# Substitutions at the interface of a nanobody with ribosomal protein eL30

The target is large ribosomal subunit protein eL30 from candidate division MSBL1.

Target sequence: MDVNEELRETESSGKIVLGSNETLDATRSGESKLTIISTTCPGDVEEDIRKYSGREKVPLYYYPGGGKELGLALGKPFLVSTMAIIDTGDSNIRELGDVLDEDQLE

Starting nanobody, numbered sequentially rather than by an antibody scheme: QVQLQESGGGLVQAGGSLRLSCAVSGIDVRRVVNYWYRQAPGKQRELVAIIATAKNKNYADSAKGRFTISRDNTKNTVYLQMDNLKPEDTAVYYCNAKLRARDYWGQGTQVTVSS

The two are predicted to dock like this:
């Protein structure tokens, strides 16, 4: 799976929200189908996302790049530190995420 | 307070393996996402691997298929198993964790891969 291609497809045929406030709101409400976190997402925002996603059973995906890379993948001229997918459209992007289980060991 | 201490680096021949350790104190590793970065001389620091949980791991393209990140919650320690090492993997490897508005970094451990 090409993550960046699936992100573009999701934006084109589905519905996304971008940025810390909108992402937190969508995750807290359980509206998010997948919440994506970049490596540059502020630590307090990430902590709240983990809390709400666990409560609401929202899958998370840790993007292997910073907000600049994630913004570029979406074709945006600005940084995207975190985002939520409301409607996956025609993409398979939902397959990336997992509901975090704090006690899982390898 | 929060401290990260890398170990396990060294000199190894190409094709060899190393296991890096990042001992974490001052916070439970289960409450943070842990990262490994590396920086070669004259180059920018680059992401190597991410672990949020045992099942939620991601890798940079340069590490996929050769490196494995893992975590031992009872030892509060994060590991990076590096296999099939190449001279291009020569770098200082850093462990990182974020807590609120602060980034915590270890001092780094040198990995040198000879041809």
């Amino acid at each position: 799976m090409d993550v960046n291609e699936e992100l573009r497809e999701t934006e084109s045929s589905g519905k996304i929200v971008l940025g810390s406030n909108e992402t937190l709101d969508a995750t807290r409400s359980g509206e998010s189908k997948l919440t994506i976190i970049s490596t540059t997402c502020p630590g307090d925002v990430e902590e709240d996302i983990r809390k709400y996603s666990g409560r609401e059973k929202v899958p998370l995906y840790y993007y292997p790049g910073g907000g600049k890379e994630l913004g570029l993948a979406l074709g945006k001229p600005f940084l995207v530190s975190t985002m939520a997918i409301i409607d996956t459209g025609d993409s398979n992007i939902r397959e990336l995420g997992d509901v975090l289980d704090e006690d899982q060991l390898e | 307070q929060v401290q990260l201490q890398e170990s396990g680096g060294g000199l190894v021949q190409a094709g060899g393996s190393l296991r890096l350790s990042c001992a974490v104190s001052g916070i439970d590793v289960r409450r943070v996402v842990n990262y490994w970065y590396r920086q070669a001389p004259g180059k920018q620091r680059e992401l190597v691997a991410i672990i949020a949980t045992a099942k939620n791991k991601n890798y940079a393209d340069s590490a996929k298929g050769r490196f494995t990140i893992s975590r031992d919650n009872t030892k509060n320690t994060v590991y990076l198993q590096m296999d099939n090492l190449k001279p291009e993997d020569t770098a200082v490897y850093y462990c990182n964790a974020k807590l609120r508005a602060r980034d915590y970094w270890g001092q780094g451990t040198q990995v040198t891969v000879s041809s």

All structures and outcomes here are computed predictions, and none has been checked by experiment.

## CDR3, CDR1 and the region around target T39

Step 1 applies Y59S/K98E/R100E to the starting design, and predicted affinity is much lower. In CDR3, K98 originally hydrogen-bonds to the backbone of target T39, and R100 makes a backbone-to-backbone hydrogen bond with target D44, while Y59 in CDR2 grazes target P64. The variant cannot be placed reliably. Its glutamates may be repelled by target D44, E46 and E47, although no substitution is isolated.

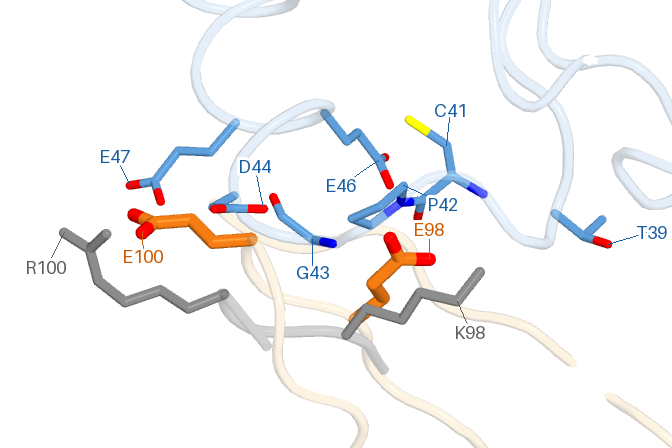
K98E/R100E, laid onto the earlier design's pose near target T39, D44, E46 and E47, with old side chains gray, new ones orange and target residues blue. Here and below, any dashes link polar atoms that lie close in one sampled model; only those that persist from model to model count as bonds in the text.

In step 2, Y35W is computed to be unfavorable. This CDR1 tyrosine lies at the fringe of the interface, just reaching target T39 and E46. The bulkier tryptophan may fit poorly there, but no dependable model of the complex is available to confirm it.

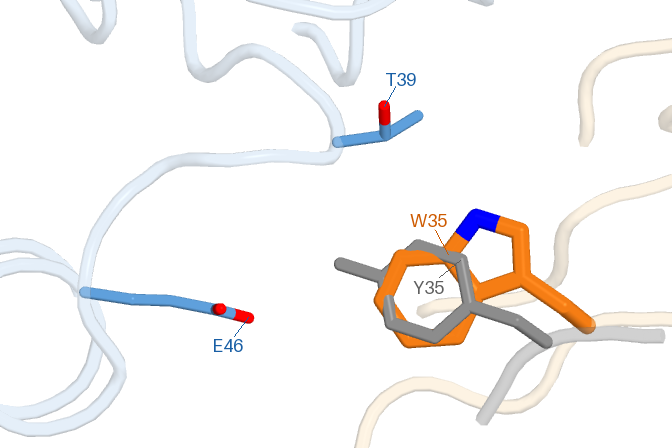
Y35W beside target T39 and E46.

## CDR2 along the target's L60–Y62 strand

Step 3, K55R/N56G, comes out behind in the prediction. Binder K55 has only glancing contact with target D98 and Q104, whereas N56 rests against target L100. Glycine removes that side chain and could loosen CDR2. The variant's placement is uncertain, however, and the arginine may also contribute.

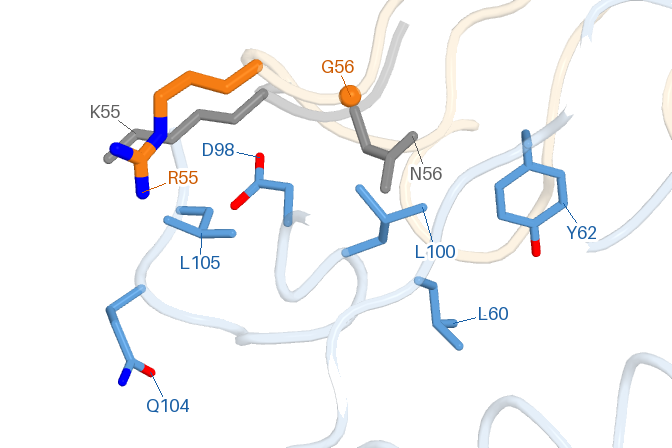
K55R/N56G with target L60, Y62, D98, L100 and Q104.

I50R/A54P/K55N, in step 4, is predicted to be strongly deleterious. Beforehand, binder I50 lies against target Y62 and A54 against target E106, with K55 at the margin. Afterwards no clear binding mode emerges. A charge in a hydrophobic contact and a proline restricting the loop are both plausible causes. The starting design remains the incumbent.

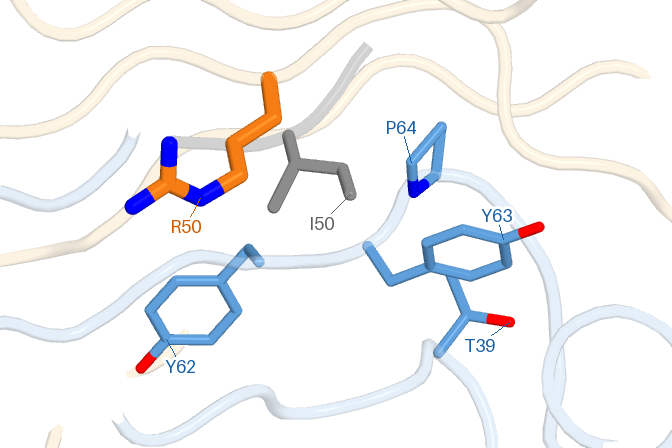
I50R near target T39, Y62, Y63 and P64.

## The target's G43–R50 helix and the surface facing CDR2

Step 5 introduces V32A/N58S/K98R, and predicted affinity is much higher, making this the new incumbent. Binder R98 trades the lysine's bond to the target T39 backbone for a salt bridge with E46 on the helix. S58 preserves the asparagine's contact with target Y61 and its hydrogen bond to the Y62 backbone, and also meets P64. CDR1 position 32 has no stable contact in either form.

Elsewhere, the binder's A52 backbone bonds to target Q104 and A101 settles against target G43, while T53 loses its packing with target L100. Arginine's reach toward an acidic helix and serine's compact fit beside the strand could each help, but their effects cannot be separated.

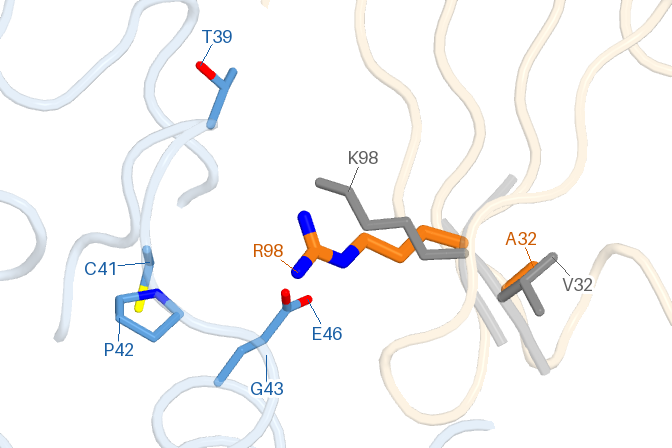
K98R and V32A, with the old binder laid onto the new pose and target T39, G43 and E46 shown.

Step 6, Y59F/R98Y, falls far behind the incumbent in the prediction. Binder position 59 brushes target P64 with or without its hydroxyl. Y98 lies against target E46 and hydrogen-bonds to E47 and the G43 backbone, but the salt bridge is gone. Neutral contacts may be a poor replacement for a positive charge near this helix, though Y59F could share the blame.

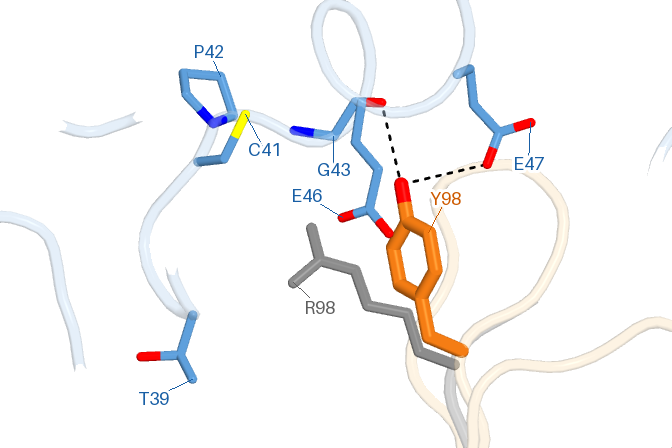
R98Y facing target G43, E46 and E47.

In step 7, S58D is predicted to be about neutral and is not retained. The aspartate stays against target P64 and hydrogen-bonds to Y61 in place of the Y62 backbone. Binder I50 gains contact with target P64, and K55 bonds to the backbones of target E95 and G97, while N56 loses a bond to the target L60 backbone. These changes appear to cancel.

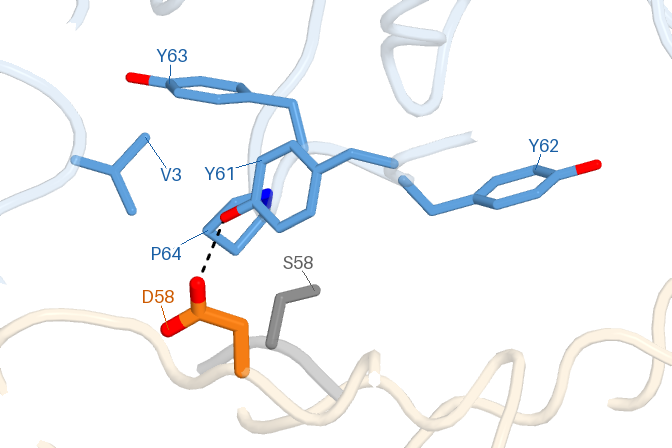
S58D alongside target Y61, Y62, Y63 and P64.

T53S/R100G, step 8, is computed to be favorable, and both substitutions enter the incumbent. Binder T53 gives up a hydrogen bond with target D98, leaving serine lightly touching target L100 and Q104. Binder R100 gives up a salt bridge with target E106, leaving glycine skimming the helix. N56 regains target L100, but the bridge from R98 to target E46 and the contact of A101 with target G43 disappear. The contacts, mostly lost, do not explain the improvement.

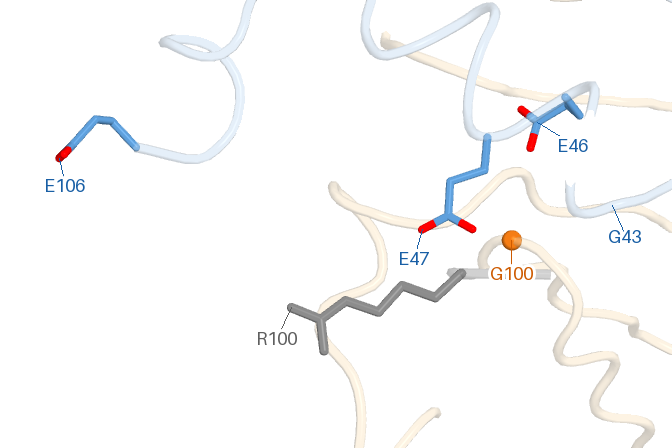
R100G with target G43, E46, E47 and E106.

Step 9 combines S53E/Y59K/G100V and is predicted to be very harmful. The replaced residues make only slight contact: S53 with target L100 and Q104, Y59 with target P64, and G100 with the helix. The variant has no trustworthy placement. Glutamate near target D98 may be repelled, and valine may restrict CDR3, but neither cause is established.

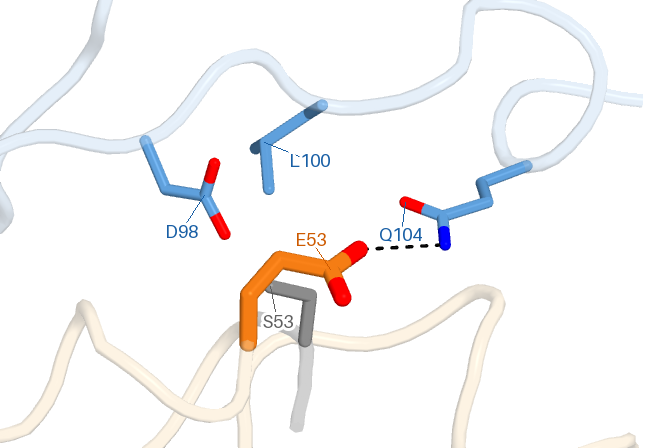
S53E near target D98, L100 and Q104.

## CDR2, CDR1 and the target's C-terminal tail

With N56Q alone in step 10, the design comes out far ahead in the prediction and becomes the incumbent. The asparagine bonds to the target L60 backbone and leans on target L100. Glutamine, one methylene longer, bonds to the target Y62 backbone instead and nestles among Y61, Y62, G97 and D98. Its extra reach seems to let it engage strand and tail together more closely.

The acidic tail also gains partners. Binder R31 forms a salt bridge with target E102, S53 hydrogen-bonds to target D98, and the A54 backbone bonds to target E106.

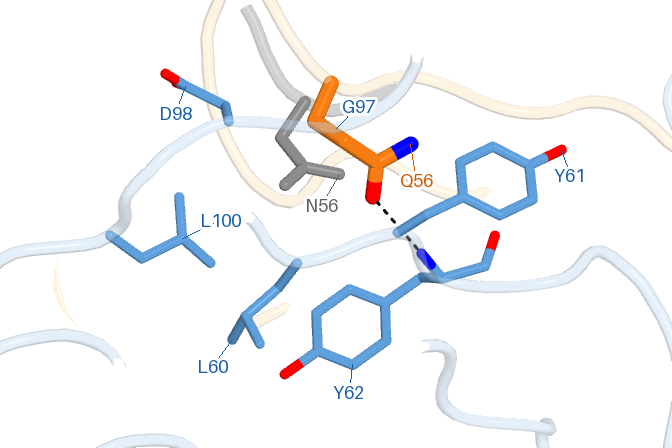
N56Q among target L60, Y61, Y62, G97, D98 and L100.

Step 11 makes K55Q, and predicted affinity is much lower. The lysine lies against target D98, which glutamine hardly reaches. Binder Q56 shifts its hydrogen bond from the backbone of target Y62 to that of L60, and R31 loses contact with target L105. A positive side chain beside D98 may help hold CDR2 in position.

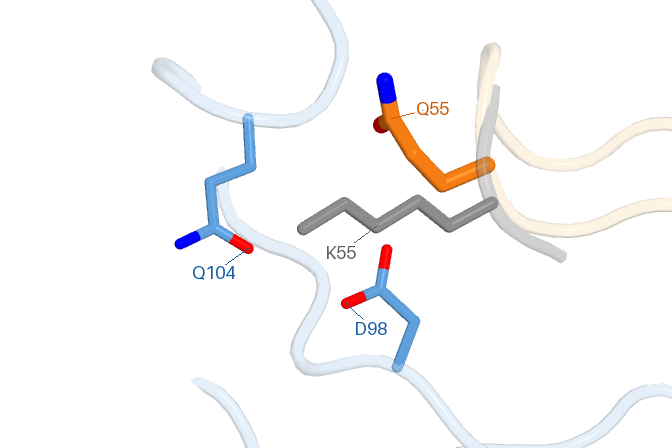
K55Q beside target D98 and Q104.

A54E, in step 12, is computed to be highly unfavorable. The alanine's backbone bond to target E106 disappears, and glutamate finds no lasting partner. In CDR1, R30 releases target L105 and E106, and R31 loses its bridge to target E102. New hydrogen bonds from binder R31, A52 and Q56 to target R50, Q104 and L60, respectively, do not compensate. Added bulk, perhaps with charge repulsion, probably displaces the tail.

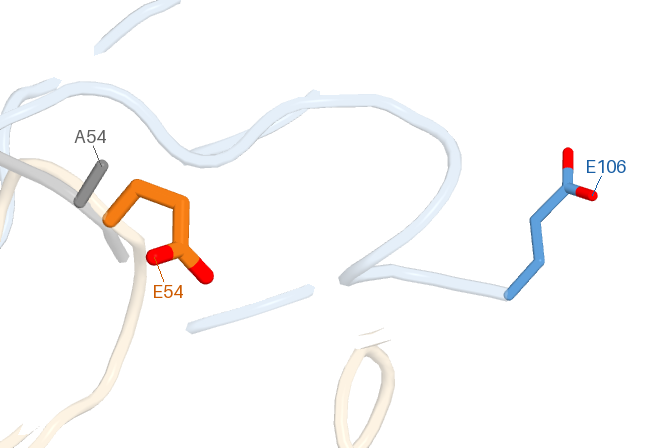
A54E and target E106.

In step 13, Y35F is predicted to be deleterious. The binder's tyrosine only skirts target T39 and Y62, and phenylalanine keeps just the faint T39 contact. Binder A52 gains contact with target L100, but R31 loses its bridge to target E102. The hydroxyl seems to matter, although its slight local contacts do not show why.

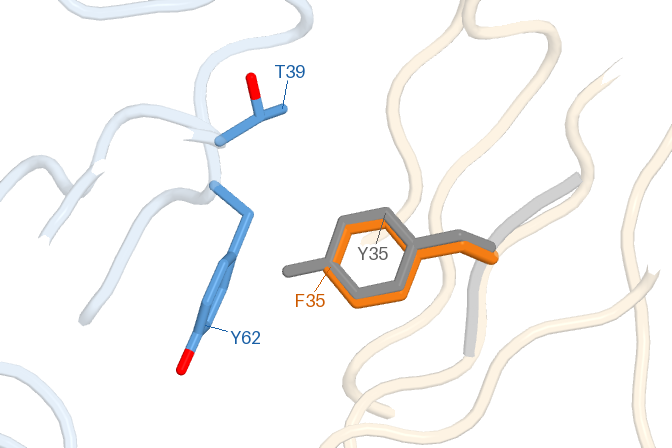
Y35F near target T39 and Y62.

## Binder position 54 with CDR3 and CDR1

Step 14, A54L/G100D/A101L, gives much lower predicted affinity. Binder L54 lacks the bond to target E106 and merely grazes D103. In CDR3, D100 puts a negative charge close to target E47, while L101 extends the alanine's contact with target G43 to include E47. The bridge from R31 to target E102 and the bond from R98 to the target T39 backbone are lost. Repulsion at the helix and crowding at the tail may both contribute.

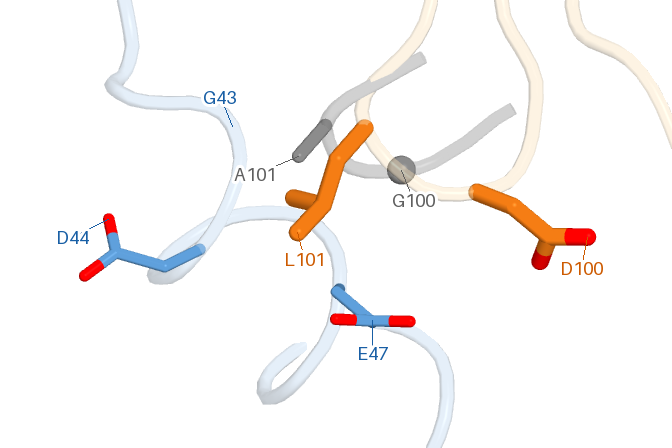
G100D/A101L facing target G43, D44 and E47.

The pair A54L/G100R in step 15 is predicted to be very harmful. Binder R100 bonds through its backbone to target E47 and also to the backbone of target E106, while A52 and Q56 gain bonds to target Q104 and L60. L54, however, has no persistent contact, and CDR1 loses the same tail interactions as in step 12. That resemblance suggests that size at position 54 matters even without charge, though the leucine is not tested alone.

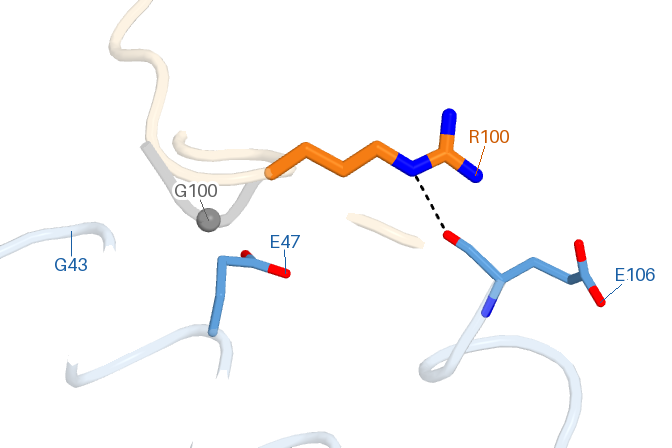
G100R with target G43, E47 and E106.

Step 16, Y35N/A54I, comes out far behind in the prediction. Neither new residue contacts the target steadily, so the light touch on target T39 and Y62 and the bond to E106 vanish. Binder R30 leaves target L105, R31 loses its bridge to target E102, and Q56 leaves target D98 while gaining a bond to the L60 backbone. Both positions are sensitive to single substitutions, so either could be responsible.

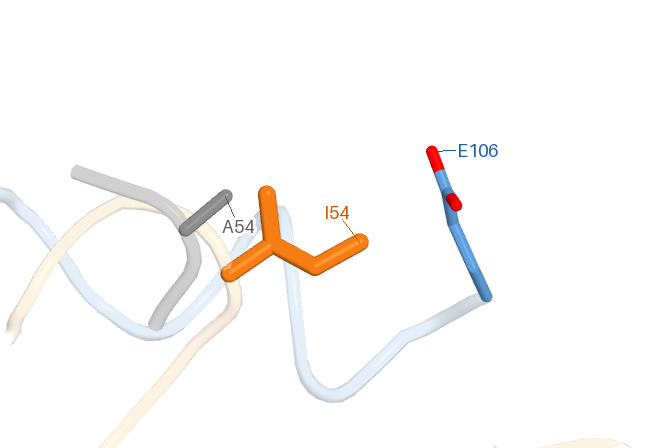
A54I and target E106.

## What the target asks of a binder

The best design overall is the incumbent from step 10, which carries V32A/T53S/N56Q/N58S/K98R/R100G. Its predicted affinity is much higher than that of the starting design, and its interface is modelled with confidence.

Final nanobody: QVQLQESGGGLVQAGGSLRLSCAVSGIDVRRAVNYWYRQAPGKQRELVAIIASAKQKSYADSAKGRFTISRDNTKNTVYLQMDNLKPEDTAVYYCNARLGARDYWGQGTQVTVSS

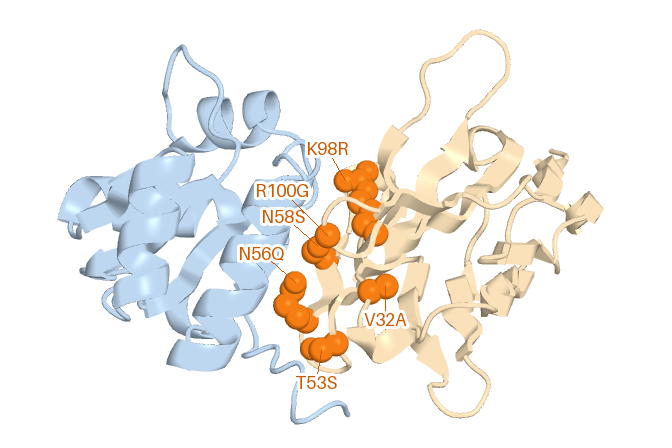
The whole final complex, with the target pale blue, the binder pale orange and side chains that differ from the start as orange spheres.

The predictions favor a binder that covers target Y62 and P64 with nonpolar side chains, here V33, L47, I50 and A52, and hydrogen-bonds to the strand's backbone. Glutamine at binder position 56 is the only gain traced to a single substitution. Position 58 suits a small polar residue, with serine and aspartate about equal.

Along the acidic tail, the predictions favor binder R30, R31 and K55 together with small residues at 53 and 54. The bridge from R31 to target E102 is lost in most of the poorer variants of the final design, though R31 itself is never substituted. Toward the helix, the favored combination is arginine at binder position 98, glycine at 100 and alanine at 101, with tyrosine kept at 35.

The predictions argue against enlarging A54, removing the charge of K55 or replacing Y35. Less certainly, because the evidence comes from combined substitutions, they also disfavor acidic residues in CDR3, a neutral residue at 98 and a charged one at 50. Added contacts alone are a poor guide to predicted affinity on this target.